# Mutating a nanobody against a release factor methyltransferase

The target is peptide chain release factor N(5)-glutamine methyltransferase from Burkholderiales, possibly just one domain of it. The site considered here spans two helical stretches and an adjoining loop.

Target sequence: MTLLKDLLADPGLPRLEARMLAEHVLGRSRAWLLAHDTDPVEPAHEAAWRQLAARRLAGEPMAYLLGGREFMGHWYALTPDVLIPRPDTELLVETALHWLQGRAAPRVLDLGTGSGAIAVSVALGCPQAEVTATDLSAAALAVAEGNAQRLGARGFEPRGALTDENDGLAALARIAGGAPGRL

Starting nanobody: QVQLQESGGGLVQAGGSLRLSCAASGRTSSIFIMGWFRQAPGKEREFVATVLSSSTDAVYADFVKGRFTLSRDNAKNMVYLQMNSLKPEDTAVYYCGADVRTYSGPPPTISYYWGQGTQVTVSS

A model of the two together, with the target as the first chain:
């Protein structure tokens, strides 16, 4: 019988990562895990934890194992169909939001949106903006749309292809680097 | 809001085979774990075989490993359990189970969904 503390103290993983996987698998906070560390773990949850731990040891990023990550203060769902947003990309969003201040109905374009991290974050920070997000990957657009809906981003429009309508555009946002969904 | 429906149970002689099927419907994109559990009379429900939605490799309980094979068809939202070399001690109600994740922030909220169960009876 495996106890929760046995997973949390597993010598194969850093303690932080072992805990994060347990929080994910059990759906419980850090405080709950510490208070219940002597509880037995259900066999299916133990098996899930061990499979994720093995994938981590083989080099899979934590964000894909957890199915998401935090970006701009929001949880974004992620699958291998999209790139993991980098923390330094938050500066791009902050800069875009600064330039959008005071504009009545800006239009924003996010090329190769991936998870939607940039487009959705801009839409959340600037509710008056009309944000269009493009990607060649239908799977990536589905991830982005799911994030927009779950986070309540208004004015978000996913598109497989975009015609730039010149009228009314105030700013364009672009993903730096080689996003696979560019046209 | 996931619904699970099992089929394929029945009576079989020892050494025989059965294939269980589980159809998932509703908001299936949030399923994290799906698989099979069983409960014999007077015993607790026990894990048989599960698969993560993000993996092709199933995990099996020690007592059924090698005799049962879990497979899935993502296009149909189906999970199958091929049970070979059945023994009388495999007699139980077999349940399809799904573990669904929702996020409004970490940690996720887990909802568990179960089918109605299908009886498997293995005669000696």
């Amino acid at each position: 019988m495996t106890l929760l503390k046995d997973l949390l103290a597993d010598p194969g993983l850093p303690r932080l990562e072992a805990r994060m996987l347990a929080e994910h698998v059990l759906g419980r906070s850090r405080a709950w895990l510490l208070a219940h560390d002597t509880d037995p773990v259900e066999p299916a949850h133990e098996a899930a934890w061990r499979q994720l731990a093995a994938r981590r040891l083989a080099g899979e990023p934590m964000a894909y194992l957890l199915g998401g990550r935090e970006f701009m203060g929001h949880w974004y769902a992620l699958t291998p169909d999209v790139l993991i947003p980098r923390p330094d990309t938050e500066l791009l969003v902050e800069t875009a939001l600064h330039w959008l201040q005071g504009r009545a109905a800006p239009r924003v374009l996010d090329l190769g949106t991936g998870s939607g991290a940039i487009a959705v974050s801009v839409a959340l920070g600037c509710p008056q903006a009309e944000v269009t997000a493009t990607d060649l990957s239908a799977a990536a657009l589905a991830v982005a749309e799911g994030n927009a809906q779950r986070l309540g981003a208004r004015g978000f429009e996913p598109r497989g292809a975009l015609t730039d309508e010149n009228d009314g555009l105030a700013a364009l946002a672009r993903i730096a680097g080689g996003a696979p969904g560019r046209l | 809001q996931v619904q699970l429906q099992e089929s394929g149970g029945g009576l079989v002689q020892a050494g025989g085979s059965l294939r269980l099927s589980c159809a998932a419907s509703g908001r299936t994109s949030s399923i994290f774990i799906m698989g099979w559990f069983r409960q014999a009379p007077g015993k607790e429900r026990e894990f048989v075989a599960t698969v993560l939605s993000s993996s092709t490799d199933a995990v099996y309980a020690d007592f059924v490993k090698g005799r049962f094979t879990l497979s899935r068809d993502n296009a149909k939202n189906m999970v199958y359990l091929q049970m070979n070399s059945l023994k009388p001690e495999d007699t139980a109600v077999y349940y399809c189970g799904a573990d669904v994740r929702t996020y409004s922030g970490p940690p996720p909220t887990i909802s568990y969904y179960w089918g109605q169960g299908t009886q498997v009876t293995v005669s000696s």

One part of the site runs from target H24, V25 and L26 into a loop holding G27 and S29. The other runs from target P43 to R55, mixing alanines with polar side chains. Numbering is sequential along each chain and follows no antibody scheme. Residues belong to the nanobody unless marked as the target's.

All structures and outcomes here are computed rather than measured, with each mutation judged by how a model scores the predicted interface. Each candidate is built on and compared with the best so far, called the working design.

## D57->G/P108->N

D57 in CDR2 makes a backbone hydrogen bond with target Q51, and P108 in CDR3 rests against target G27. The calculation disfavors the pair, so the starting design stays. The model finds no reliable placement for this candidate. Both mutations may loosen their loops, but their effects cannot be separated.

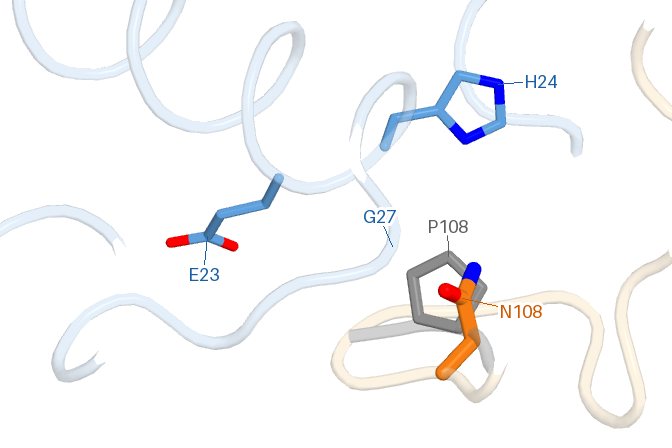
P108->N near target E23, H24 and G27, with the old side chain gray, the new one orange and target residues blue. The close-ups each come from a single predicted structure, whose polar contacts are dashed; the description keeps to bonds found in a majority of the models.

## S55->N

S55 in CDR2 only grazes target Q51. With asparagine here, the nanobody is more likely to bind, by the model, and becomes the working design. N55 hydrogen-bonds to target R55, probably because its amide reaches a little farther and offers arginine an oxygen acceptor.

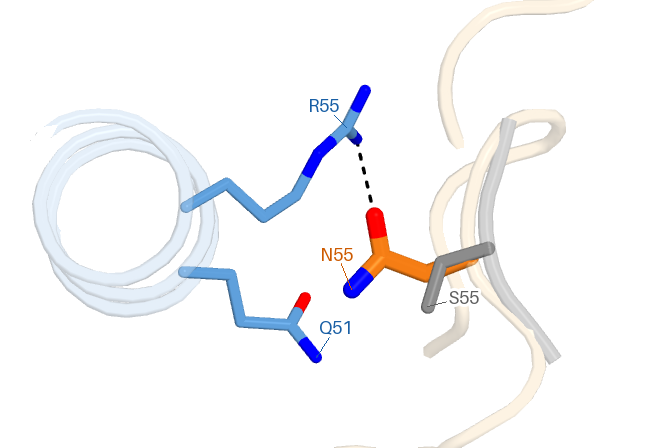
S55->N beside target Q51 and R55.

## I33->V/P107->G

I33 in CDR1 sits against target A48, while P107 in CDR3 lies along target G27, R28 and S29. This candidate is far inferior by the score and is dropped. Its position on the target is uncertain. Both mutations remove nonpolar surface, and glycine also frees the backbone, so either could be responsible.

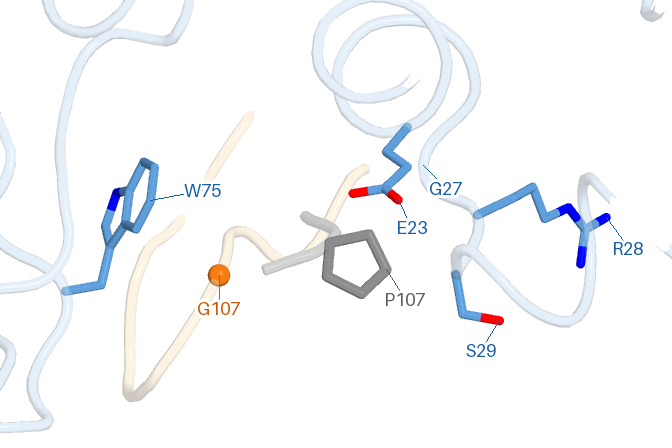
P107->G, overlaid on the earlier pose, with target E23, G27, R28, S29 and W75.

## S54->W

S54 in CDR2 hydrogen-bonds to target R55. Tryptophan is computed to be highly unfavorable, and serine stays. No dependable complex emerges, but a plausible explanation is that the indole ring is too bulky for this part of the loop.

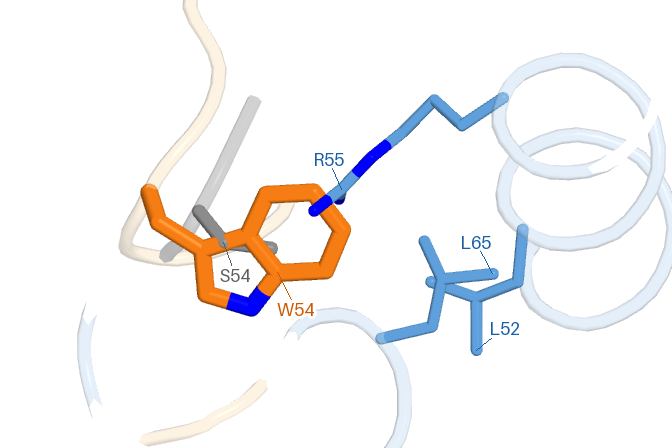
S54->W, overlaid on the earlier pose, with target L52, R55 and L65.

## N55->Q

N55 hydrogen-bonds to target R55, and glutamine carries the same amide one carbon farther out. The calculation strongly disfavors the mutation, so N55 remains. The model cannot place the nanobody with confidence. Since the functional group is unchanged, the added length or flexibility is the likely problem.

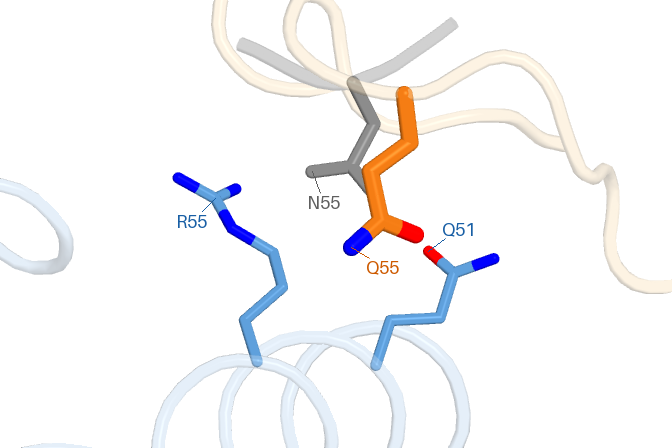
N55->Q beside target Q51 and R55.

## D99->P

In the working design, D99 in CDR3 makes only faint contact with target H45. The proline candidate is much less likely to bind, by the model, and is set aside. Its contacts cannot be assigned reliably. Proline removes the carboxylate and constrains the backbone, and either change might hurt.

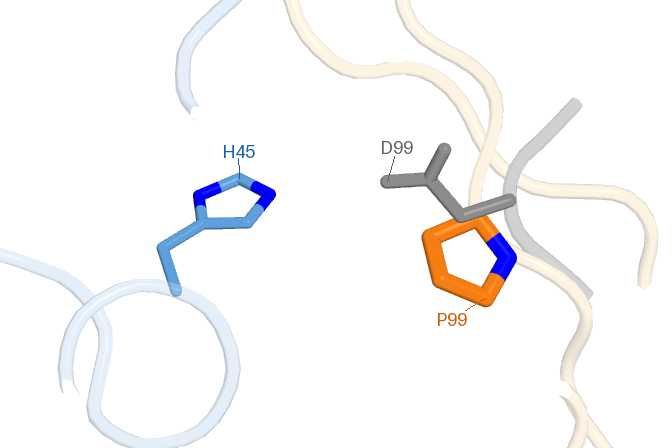
D99->P, overlaid on the earlier pose, with target H45.

## D99->A

Alanine now replaces the same aspartate, which just brushes target H45. The result is far inferior by the score, and D99 is retained. Again the placement is uncertain. Because alanine lacks proline's backbone restrictions, the two results together point toward loss of the carboxylate as the shared cause.

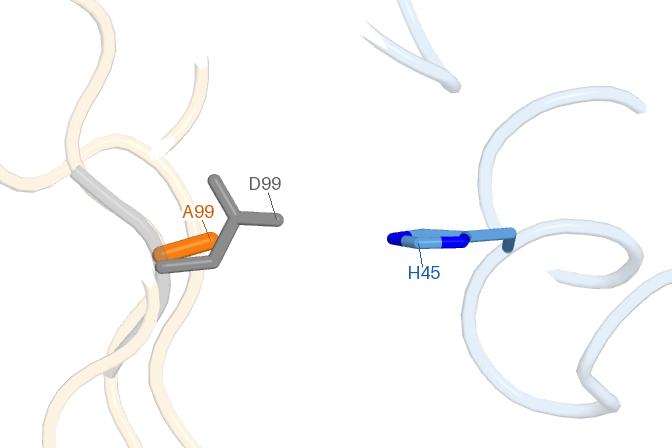
D99->A, overlaid on the earlier pose, with target H45.

## N55->I

Isoleucine puts a branched hydrocarbon in place of the amide that bonds to target R55. This is computed to be very unfavorable and is not kept. The model offers no trustworthy arrangement to inspect. Isoleucine's side chain cannot hydrogen-bond, which probably makes it a poor match for these polar neighbors.

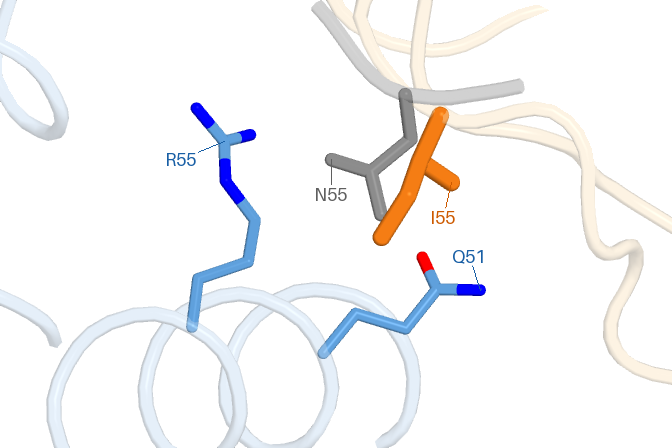
N55->I beside target Q51 and R55.

## D99->E

Glutamate keeps the charge of D99, which scarcely reaches target H45, and adds one carbon. The calculation favors it, and E99 joins the working design. It forms a hydrogen bond to target H45, suggesting that the longer side chain brings the carboxylate within comfortable reach of the histidine.

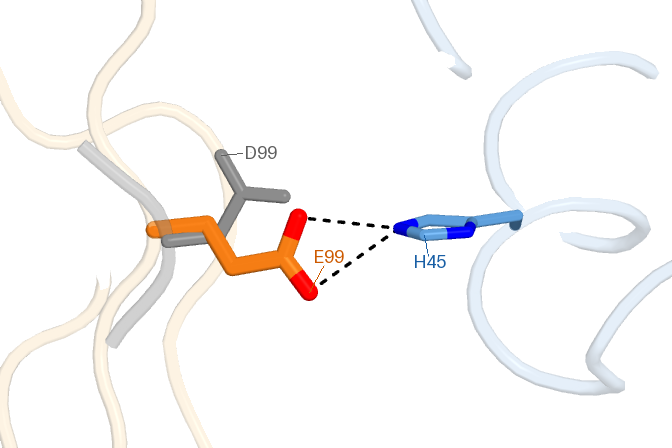
D99->E beside target H45.

## N55->W/D57->H

N55 now leans on target Q51 and hydrogen-bonds to target R55, while D57 keeps its backbone bond with target Q51. By the model, this candidate is far less likely to bind, so neither mutation is kept. No convincing complex is predicted. Tryptophan may crowd position 55, in line with the glutamine and isoleucine results, but H57 could also contribute.

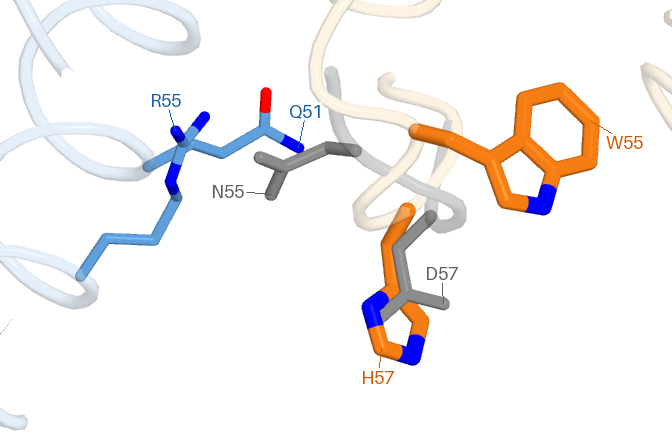
N55->W/D57->H, overlaid on the earlier pose, with target Q51 and R55.

## Y103->W

Y103 in CDR3 hydrogen-bonds to target H24 and nestles against target H24 and W75. Tryptophan is heavily disfavored by the calculation, leaving tyrosine in place. The new contacts are uncertain. An aromatic ring alone seems insufficient, perhaps because tyrosine's hydroxyl or narrower shape matters.

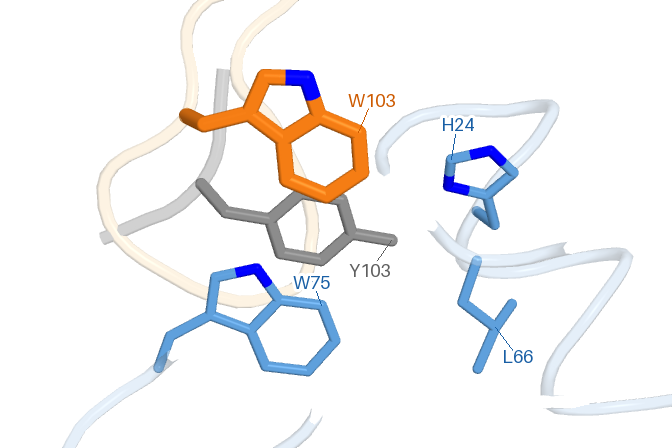
Y103->W near target H24, L66 and W75.

## I33->L

At this stage, I33 lightly touches target A44, H45 and A48. Its isomer leucine is superior by the score and is carried forward.

L33 itself only skims target H45, but contacts shift around it. F32 gains packing with target V25, F47 gains packing with target A47, and N55 adds a hydrogen bond to target Q51. Meanwhile, F32 loses target L52, nanobody L52 loses target Q51, and S54 loses its bond to target R55. The benefit may therefore come from a reseating of the interface.

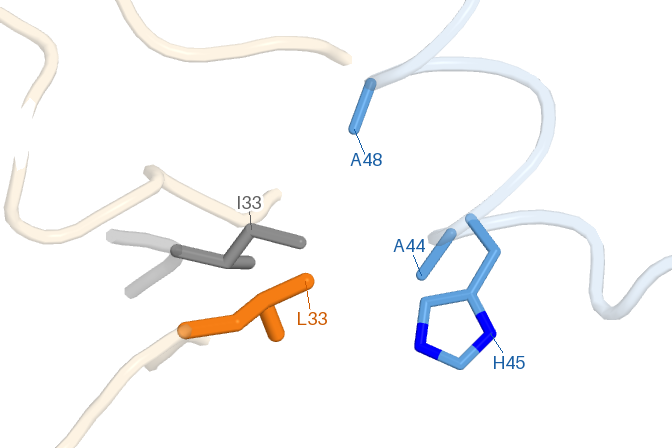
I33->L near target A44, H45 and A48.

## F32->M/P107->Q

F32 in CDR1 presses against target H24 and V25, while P107 now has only a glancing contact with target G27. Together the mutations are computed to be strongly unfavorable, and both are discarded.

M32 has no consistent partner, and Q107 just brushes target S29 and W32. Nanobody L52 loses its packing with target L52, as does P108 with target G27. New hydrogen bonds link S54 to target H24 and, through backbone, A58 to target Q51, while R101 meets target G27. This pattern suggests a shifted nanobody, possibly for lack of the phenylalanine ring, although neither mutation is tested alone.

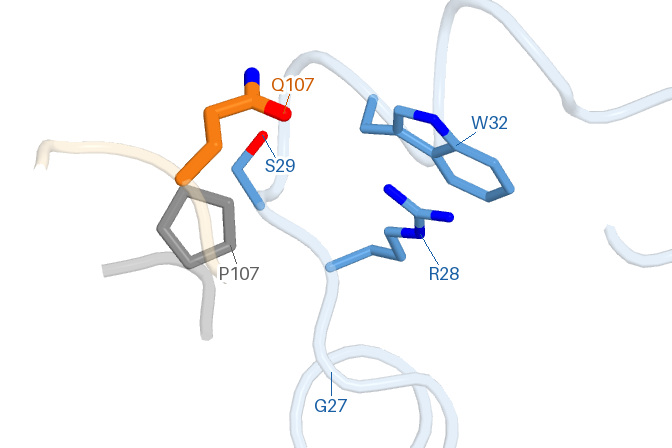
P107->Q near target G27, R28, S29 and W32.

## T50->S

T50 in CDR2 is in marginal contact with target A44, and serine removes one methyl group. The candidate is much inferior by the score, so threonine stays. S50 touches target A44 just as lightly, and the contacts do not explain the result.

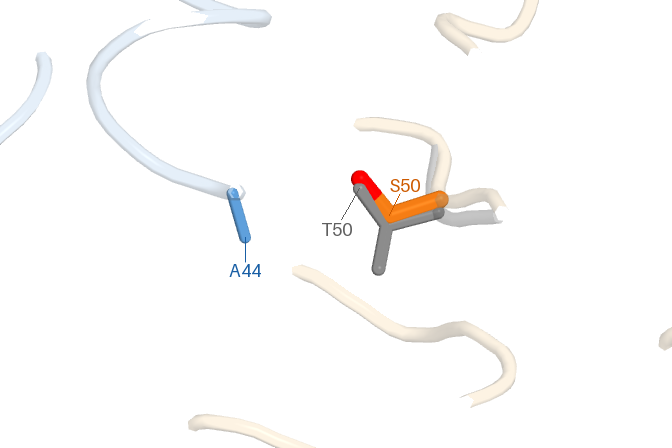
T50->S beside target A44.

## N55->S/P107->V

N55 hydrogen-bonds to target Q51 and R55, and P107 grazes target G27. The pair is favored by the calculation and enters the working design. S55 makes both hydrogen bonds, which the original serine did not, and V107 lightly touches target G27 and S29. The intervening mutations may have positioned CDR2 so that serine suffices. Neither mutation can take the credit alone.

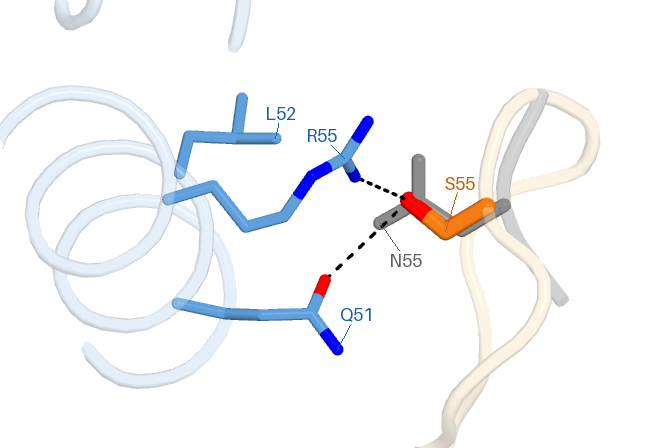
N55->S near target Q51, L52 and R55.

## The design carrying I33->L/D99->E/P107->V

This last working design is the best overall, with position 55 back at its original serine. By the model, it is far more likely to bind than the start, and its interface is predicted with confidence.

Final nanobody: QVQLQESGGGLVQAGGSLRLSCAASGRTSSIFLMGWFRQAPGKEREFVATVLSSSTDAVYADFVKGRFTLSRDNAKNMVYLQMNSLKPEDTAVYYCGAEVRTYSGPVPTISYYWGQGTQVTVSS

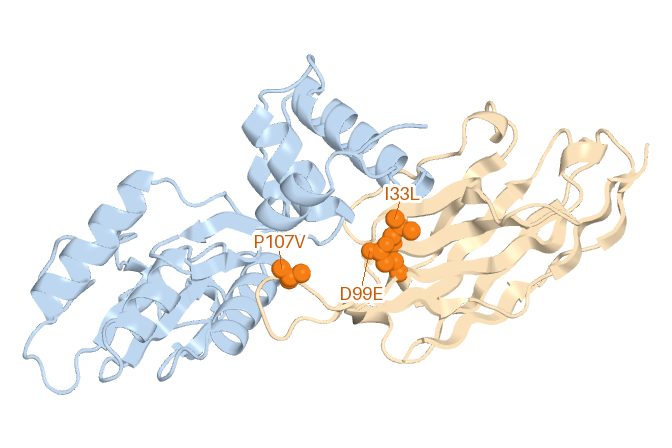
The whole final complex, with the target pale blue, the nanobody pale orange and side chains that differ from the start as orange spheres.

## What the predictions favor

The predictions favor hydrophobic side chains across the target's helices. F32 covers target H24 and V25. In the framework, F37 meets target A44, and F47 meets target P43, A44 and A47. Nanobody L52 lies against target A48 and L52, and V59 against target A47 and Q51.

At the polar contacts, length appears to matter. The model prefers glutamate at 99 for target H45, and a short polar residue at 55, serine or asparagine, for target Q51 and R55. D57 adds a backbone bond with target Q51, R101 bonds to the backbone of target H24 and V25, and P108 covers target G27. Leucine at 33, threonine at 50 and tyrosine at 103 are preferred over the alternatives tried, though none is a main contact in the final complex.

The predictions argue against tryptophan at 54 or 103, glutamine or isoleucine at 55, alanine or proline at 99, and serine at 50. Evidence at 32, 57, 107 and 108 comes only from paired mutations, so the cautious choice is to keep F32, D57, V107 and P108.